# Fitting a helical minibinder to CheD

A site built largely from loops poses a mixed chemical problem: exposed backbone groups, hydrophobic side chains and charges lie close together, and a binder must make up for the water it displaces from the polar ones. Here the site belongs to the probable bacterial chemoreceptor glutamine deamidase CheD, and the binder has 63 residues. All structures and outcomes below are computed predictions, with none measured by experiment.

Target sequence: MAQLICGVGDIVISNRPEDSIKTFALGSCVAVIFYAPELKIAGMAHVALPDSTVNVRKAEQKPGYFADTAISHLIRKLKGMGIKKNGQIWIKLAGGANMLDRNGQFSIGKRNVLAIRKHLWRFKLGAIAEDVGFNYSRTVSVCVNNGKIVITSPGRSPKVL

Starting binder: ELSIEELFEKYSSDEESYAALYFYFAEKGDIEAFREFFEKLIEKEDDPELKAFMKQFLKEFLD

A model of the two together, with the target as the first chain:
């Protein structure tokens, strides 16, 4: 039984029912979660930045770091594991907060969410649920066996997404 | 008004914050300003493990 950690820029995928995939304290980063219920495959990307053109070399080293490369890489991995149709997966998003950017000086959380939606749409995909924005951090886990996503935040009740 | 340096020192000393800072300067086309600012953050950092991580971050993003 393992809890797999999805750190900044990581892409983690598991088809082991005893596994969970977890990422901690998302601020402006976004967890992009794919789940295939029939095959019991869960995937998570921890996206930090919206656009790989700001650093092509980093995107080659760690494609999960940027929204565009994270999504294309996740989709390719899932197809290699037997996903043949978009209807076999659902997608949910969590994160994208603006923790210290009250005046919109950075706006990176919002930009990450928008970029993720854009690139999902280019693959004819969309998230079926989101817990994004606002001004609090999120710790997110997905259970591989059933796709259950739990979000926790300091001072807030746990939420199932 | 907080300076950018003050904002990032207040926000958190973690990879998410460093990536956000890089992106801010990269969009303005001023990677050298990012390097100069981030090198000052490295000098101020007392935790040797975090300091080493910050140096590796700078190398990986700027080569």
């Amino acid at each position: 039984m393992a809890q797999l950690i999805c750190g900044v820029g990581d892409i983690v995928i598991s088809n082991r029912p005893e596994d969970s995939i977890k990422t901690f304290a998302l601020g402006s980063c976004v967890a992009v979660i794919f789940y295939a219920p029939e095959l019991k495959i869960a995937g998570m990307a921890h996206v930090a930045l919206p656009d790989s053109t700001v650093n092509v070399r980093k995107a080659e080293q760690k494609p999960g770091y940027f929204a565009d490369t994270a999504i294309s890489h996740l989709i390719r991995k899932l197809k290699g594991m037997g996903i043949k149709k978009n209807g076999q997966i659902w997608i949910k998003l969590a994160g994208g907060a603006n923790m210290l950017d009250r005046n919109g000086q950075f706006s990176i959380g919002k930009r990450n969410v928008l970029a993720i939606r854009k690139h999902l749409w280019r693959f004819k995909l969309g998230a079926i649920a989101e817990d994004v924005g606002f001004n609090y951090s999120r710790t997110v886990s997905v259970c591989v066996n059933n796709g259950k996503i739990v979000i926790t935040s300091p001072g807030r009740s746990p939420k199932v997404l | 008004e907080l300076s950018i340096e003050e904002l990032f020192e207040k926000y958190s000393s973690d990879e998410e914050s460093y990536a956000a800072l890089y992106f801010y300067f990269a969009e303005k086309g001023d990677i050298e300003a990012f390097r100069e600012f981030f090198e000052k953050l490295i000098e101020k950092e007392d935790d040797p493990e975090l300091k080493a991580f910050m140096k590796q971050f700078l190398k990986e993003f700027l080569d």

Each variant is made from, and compared with, the parent sequence, meaning the best design so far. Changes are always in the binder.

## The aromatic center and the neighboring loop

What happens when p.Phe23Tyr and p.Phe61Trp are made together? In helix 2, Phe23 lies against target Leu49, Pro50, Val54, Ile108 and Arg111. In helix 4, Phe61 meets target Lys58 and Tyr65, and its backbone hydrogen-bonds to Asn55.

This variant is expected to be a much stronger binder and becomes the parent sequence. Tyr23 trades target Arg111 for Asp51, while Trp61 keeps the old contacts and adds target Leu49 and Phe66. The larger rings probably cover the surface better, though neither change can be credited alone.

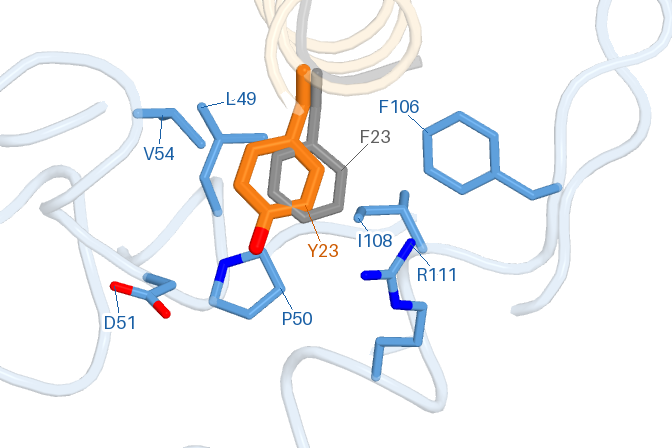
The p.Phe23Tyr change, with the old side chain gray, the new one orange and target residues, including Leu49, Asp51 and Val54, blue. Only one of the repeated predictions is pictured each time, with dashes for its possible hydrogen bonds; only those that persist from model to model count as bonds in the text.

How does p.Glu16Leu fare? Glu16, in helix 2, nestles against target Gly27, Ser28 and Cys29 and hydrogen-bonds to their backbone. A much weaker binder is expected, and it cannot be placed reliably on CheD. The carboxylate likely anchors the helix by accepting bonds from backbone NH groups, which leucine cannot do.

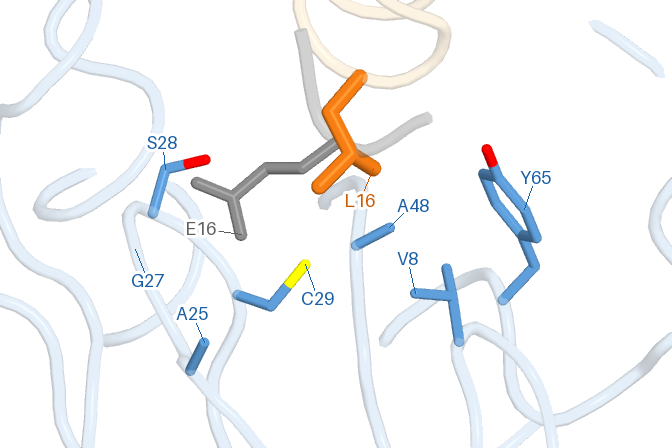
The p.Glu16Leu change beside target Gly27, Ser28 and Cys29.

What does p.Tyr22Asn do? Tyr22, in helix 2, rests on target Val54 and Asn55, hydrogen-bonding to Asn55 and to the backbone of Val54. The variant is expected to bind far more weakly, and its position on the target is uncertain. Asparagine can form hydrogen bonds but probably lacks the ring's reach and surface.

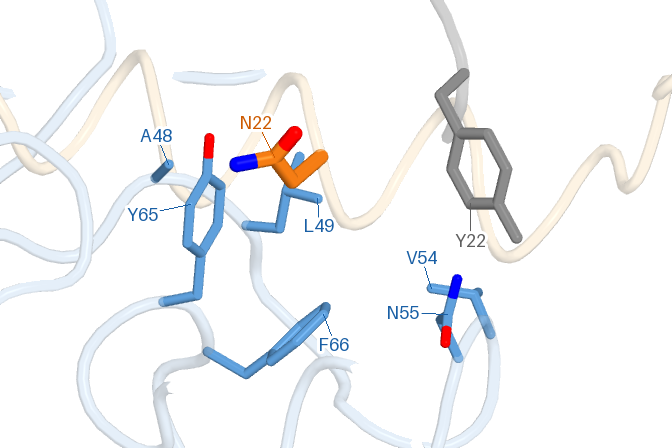
The p.Tyr22Asn variant laid onto the earlier design's pose, near target Val54 and Asn55.

And p.Tyr22Ser, which replaces the same ring beside target Val54 and Asn55? Again the expectation is a much weaker binder. Ser22 makes no lasting target contact, supporting the inference that a hydroxyl is of little use here without the ring that carries it.

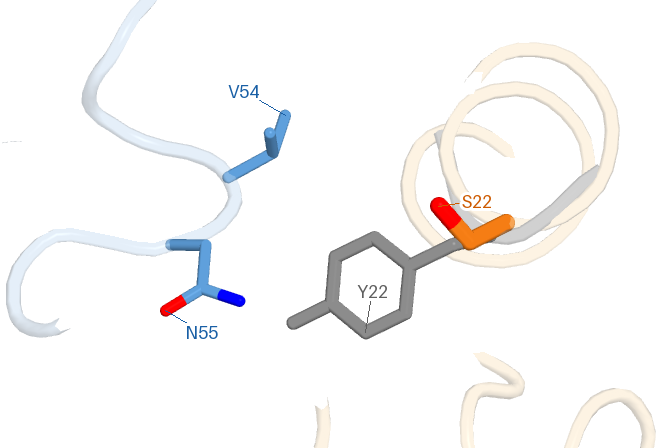
The p.Tyr22Ser change beside target Val54 and Asn55.

## The flanks of the central helix

What follows from p.Glu60Asp, which shortens a helix 4 side chain that forms a salt bridge with target Lys58? The variant is expected to be a stronger binder, and the change is carried forward. Asp60 only grazes target Lys58 and Gln61, so the contacts do not explain the gain.

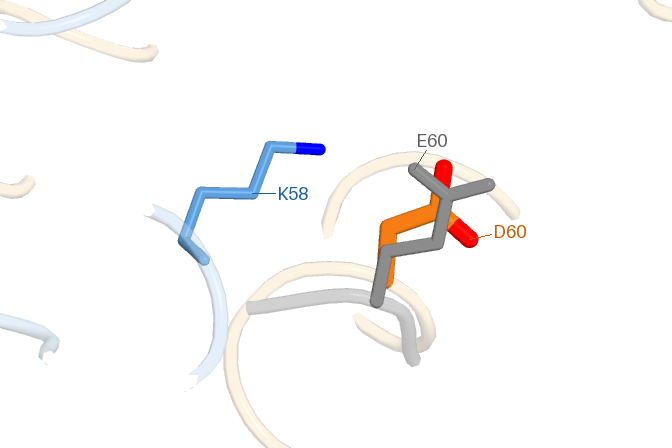
The p.Glu60Asp change beside target Lys58.

Does p.Ser17Val matter, at a helix 2 position with no consistent target contact? Expected binding is about the same, so serine stays. Val17 reaches target Leu100, but this hydrophobic contact apparently adds little.

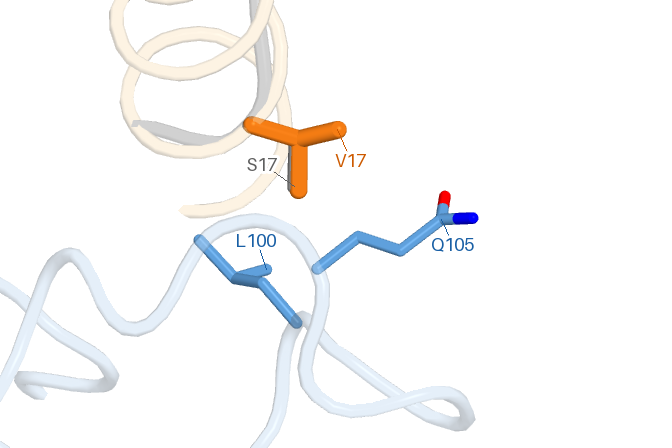
The p.Ser17Val change near target Leu100 and Gln105.

What comes of p.Glu15Tyr? Glu15, in helix 2, touches target Val8 and Tyr65 and hydrogen-bonds to the latter. The result is expected to be a weaker binder. Tyr15 keeps these contacts, and new hydrogen bonds join binder Tyr23 to the backbone of target Asp51, and the backbone of binder Asp60 to target Lys58. Binder Trp61, however, stops packing against target Asn55. The bulky ring may shift the fit, but the contacts give no clear cause.

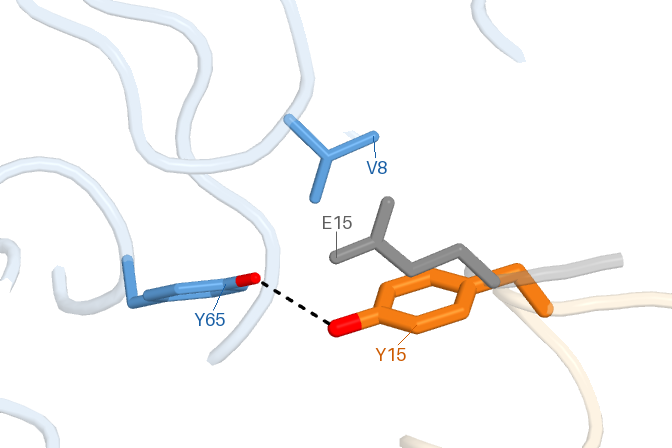
The p.Glu15Tyr change beside target Val8 and Tyr65.

How do p.Ile4Thr and p.Phe37Ile act together? Neither Ile4 in helix 1 nor Phe37 in helix 3 steadily touches CheD in this parent sequence. The pair is expected to leave binding essentially unchanged and is not kept. The new side chains also stay off the target. Binder Glu5 and Phe8 gain contact with target Phe24, perhaps offsetting the packing that binder Glu15 and Trp61 lose against target Tyr65 and Asn55, respectively.

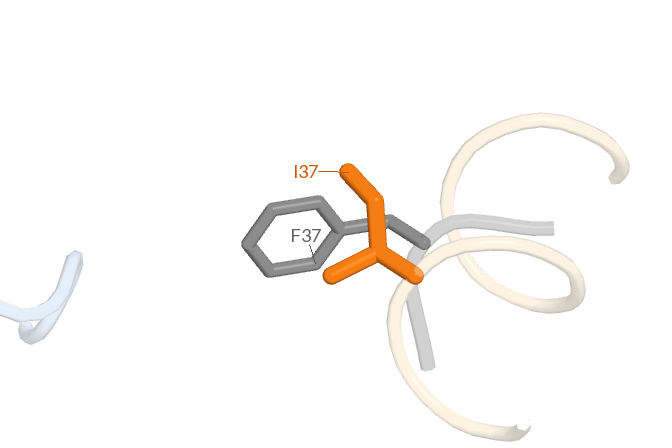
The p.Phe37Ile change, with no target residue close enough to draw.

What about p.Ser12Ala, in a binder loop where serine just brushes target Val8 and Phe24? A stronger binder is expected, and this becomes the parent sequence. Ala12 has no steady contact of its own, but binder Glu1 now hydrogen-bonds to target Asn103, while binder Ile4 and Phe8 meet target Asp101 and Leu100, respectively. The effect may be indirect, with the altered loop letting helix 1 settle against CheD.

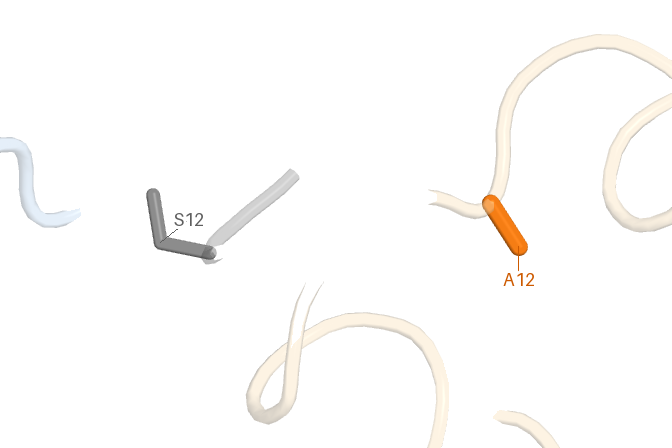
The p.Ser12Ala change, with the old binder laid onto the new pose and no target residue close enough to draw.

What is the effect of p.Ala19Ser, where alanine in helix 2 sits against target Leu49 and Tyr65? Predicted binding holds about level, and alanine is retained. Ser19 touches the same residues, suggesting that either small side chain fits.

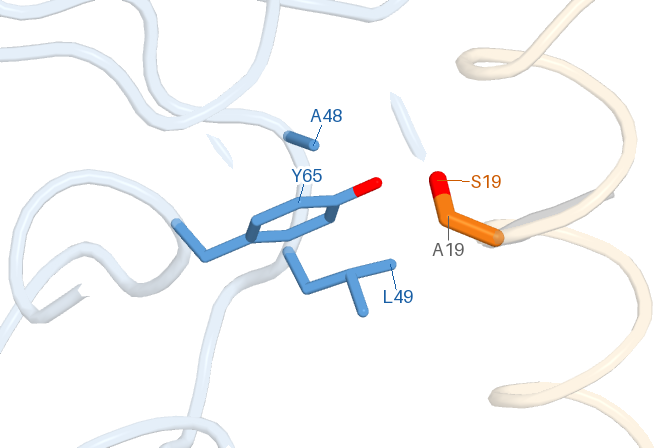
The p.Ala19Ser change beside target Ala48, Leu49 and Tyr65.

## Around the target loop from Leu100 to Phe106

How does p.Ile4Thr behave alone, now that Ile4 lies against target Asp101, Gln105 and Phe106? It is expected to bind about as well as the parent sequence, which stands. Thr4 keeps only Phe106. Binder Glu1 loses its bond to target Asn103, and binder Tyr23 its contact with target Phe106, so these interactions seem to contribute little.

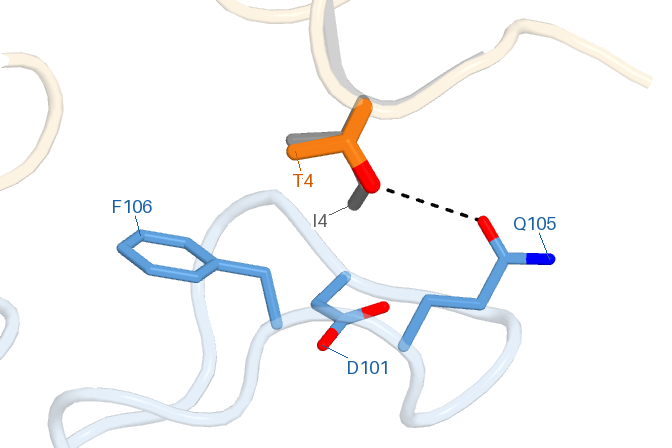
The p.Ile4Thr change beside target Asp101, Gln105 and Phe106.

What if p.Ser17Ala is combined with p.Phe38Ile in helix 3, when neither original residue has a steady hold on CheD? This variant is expected to be a much weaker binder. Ala17 skims target Leu100 and binder Leu21 gains target Phe106, but binder Ile4, Phe8 and Tyr23 lose target Asp101, Leu100 and Phe106, respectively. Altered packing within the binder may be responsible, though this pair alone cannot show which change matters.

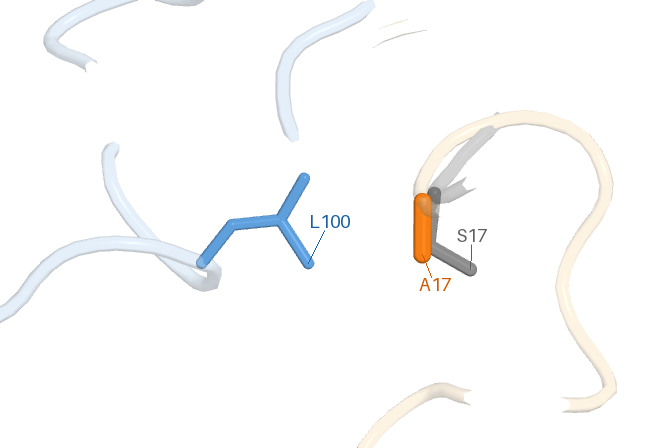
The p.Ser17Ala change in the paired variant, near target Leu100.

What does p.Ser17Ala do by itself, replacing that same noncontacting serine? The expectation is a weaker binder, though less markedly so, suggesting that p.Phe38Ile adds to the pair's loss. Ala17 makes no lasting contact. Binder Glu9 gains target Phe24, while binder Glu1, Ile4 and Phe8 lose target Asn103, Asp101 and Leu100, respectively. Since valine is tolerated in an earlier parent sequence, the missing hydroxyl is an incomplete explanation; alanine may be too small to keep helix 1 positioned.

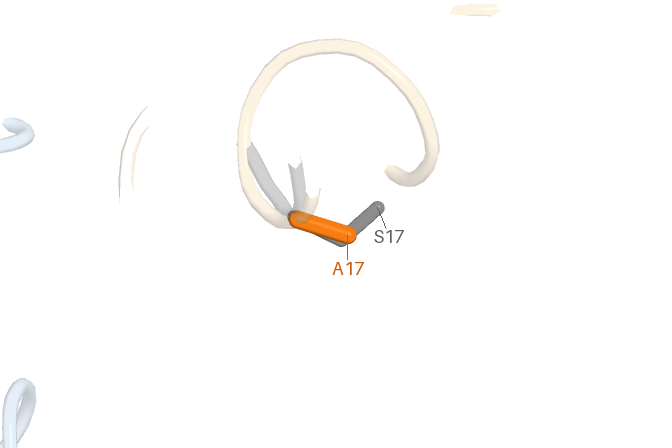
The p.Ser17Ala change alone, with no target residue close enough to draw.

Does p.Glu1Ser make a difference, given that the binder's first residue hydrogen-bonds to target Asn103? Binding is expected to be much the same, and glutamate stays. Ser1 only brushes Asn103, so this bond at a probably mobile chain end appears dispensable.

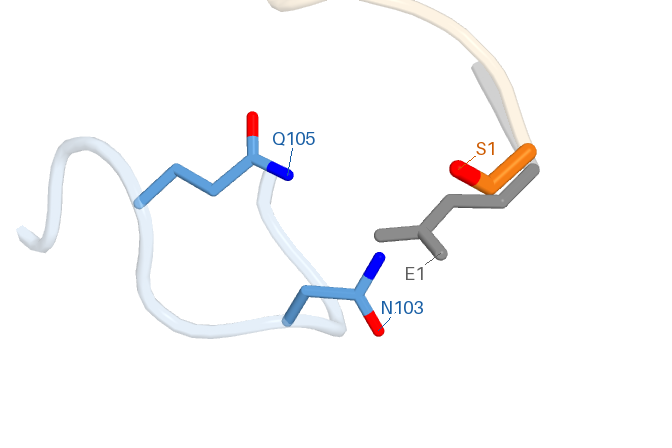
The p.Glu1Ser change near target Asn103 and Gln105.

## The contact faces of the binder's helices

What results from pairing p.Glu15Tyr with p.Ala26Leu in helix 2? Glu15 contacts target Val8 and hydrogen-bonds to Tyr65, while Ala26 sits against target Val54. A far weaker binder is expected, with no dependable placement on CheD. Leucine may crowd Val54 and compound the earlier cost of tyrosine, but it is not tested alone.

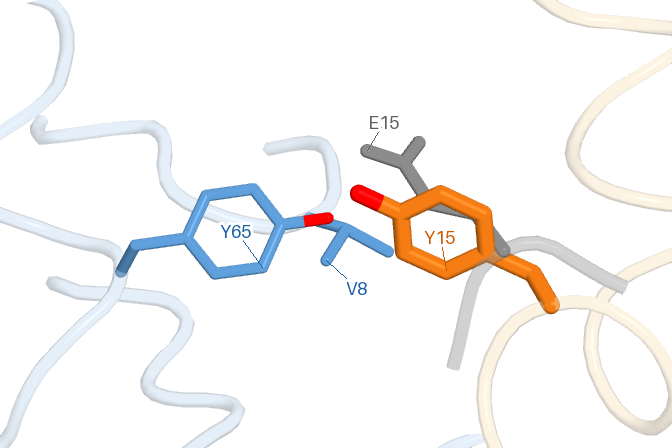
The p.Glu15Tyr change, with the variant laid onto the earlier design's pose, near target Val8 and Tyr65.

How does the interface respond to p.Tyr23Pro? Tyr23 spans target Leu49, Pro50, Asp51, Val54, Phe106 and Ile108. The variant is expected to be a much weaker binder, and no reliable bound arrangement emerges. Proline removes the broad aromatic surface and, lacking a backbone NH, probably distorts helix 2 as well.

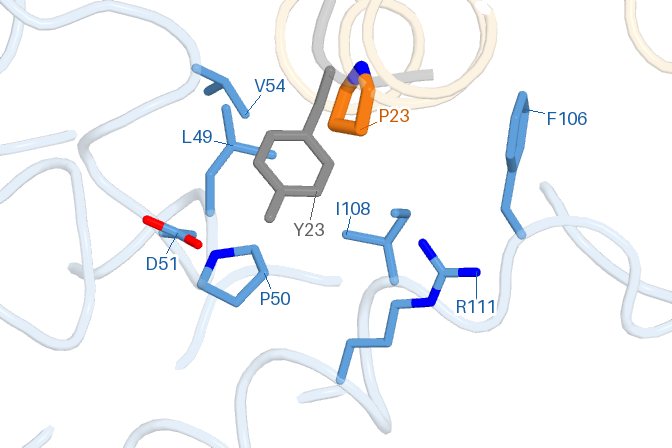
The p.Tyr23Pro change among target Leu49, Pro50, Val54, Phe106 and Ile108.

What happens when p.Ile4Val trims the side chain touching target Asp101, Gln105 and Phe106? Expected binding hardly moves, and isoleucine remains. Val4 retains only Gln105, suggesting, as threonine does, that close packing here is optional.

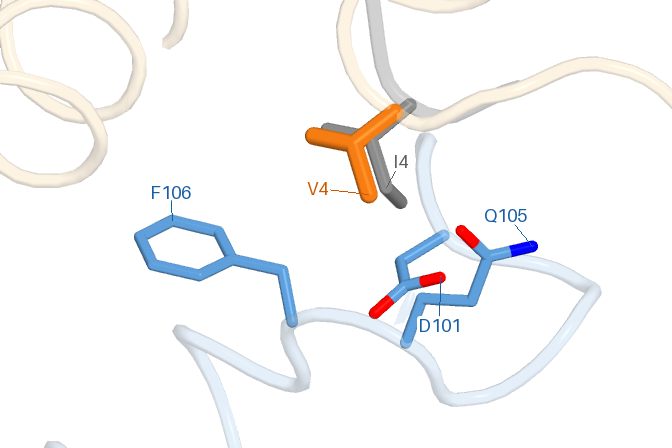
The p.Ile4Val change beside target Asp101, Gln105 and Phe106.

Where does p.Asp60Met lead? In the parent sequence, the backbone of Asp60 now hydrogen-bonds to target Arg57. This variant is expected to be a weaker binder. Met60 lacks that bond and merely grazes target Gln61. A short acidic side chain may suit the positive surroundings of target Arg57 and Lys58 better than a long hydrophobic one.

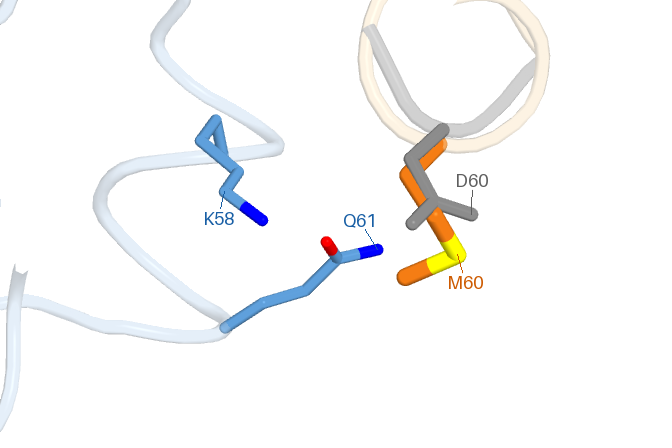
The p.Asp60Met change near target Lys58 and Gln61.

## The whole interface

The best design carries p.Ser12Ala, p.Phe23Tyr, p.Glu60Asp and p.Phe61Trp, and is expected to be a much stronger binder than the starting design, with a confidently predicted interface.

Final binder: ELSIEELFEKYASDEESYAALYYYFAEKGDIEAFREFFEKLIEKEDDPELKAFMKQFLKDWLD

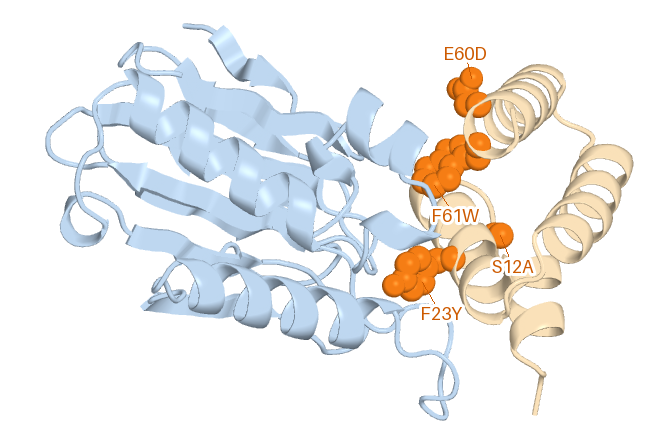
The final complex, with the target pale blue, the binder pale orange and side chains that differ from the start as orange spheres.

The predictions favor a binder centered on helix 2, with a carboxylate at position 16 for the backbone of target Gly27 to Cys29 and tyrosine at 22 for target Val54 and Asn55. They favor Tyr23 and Trp61, as a pair, over the hydrophobic surface around target Leu49. Supporting choices in the binder are glutamate at 15, a small residue at 19, alanine at 12 and aspartate at 60, while positions 1 and 4 tolerate the changes tried.

The predictions disfavor leucine at binder position 16, short polar residues at 22, proline at 23, tyrosine at 15, alanine at 17 and methionine at 60. Enlarging binder Ala26 or trimming binder Phe38 also looks risky, although that evidence comes only from paired changes.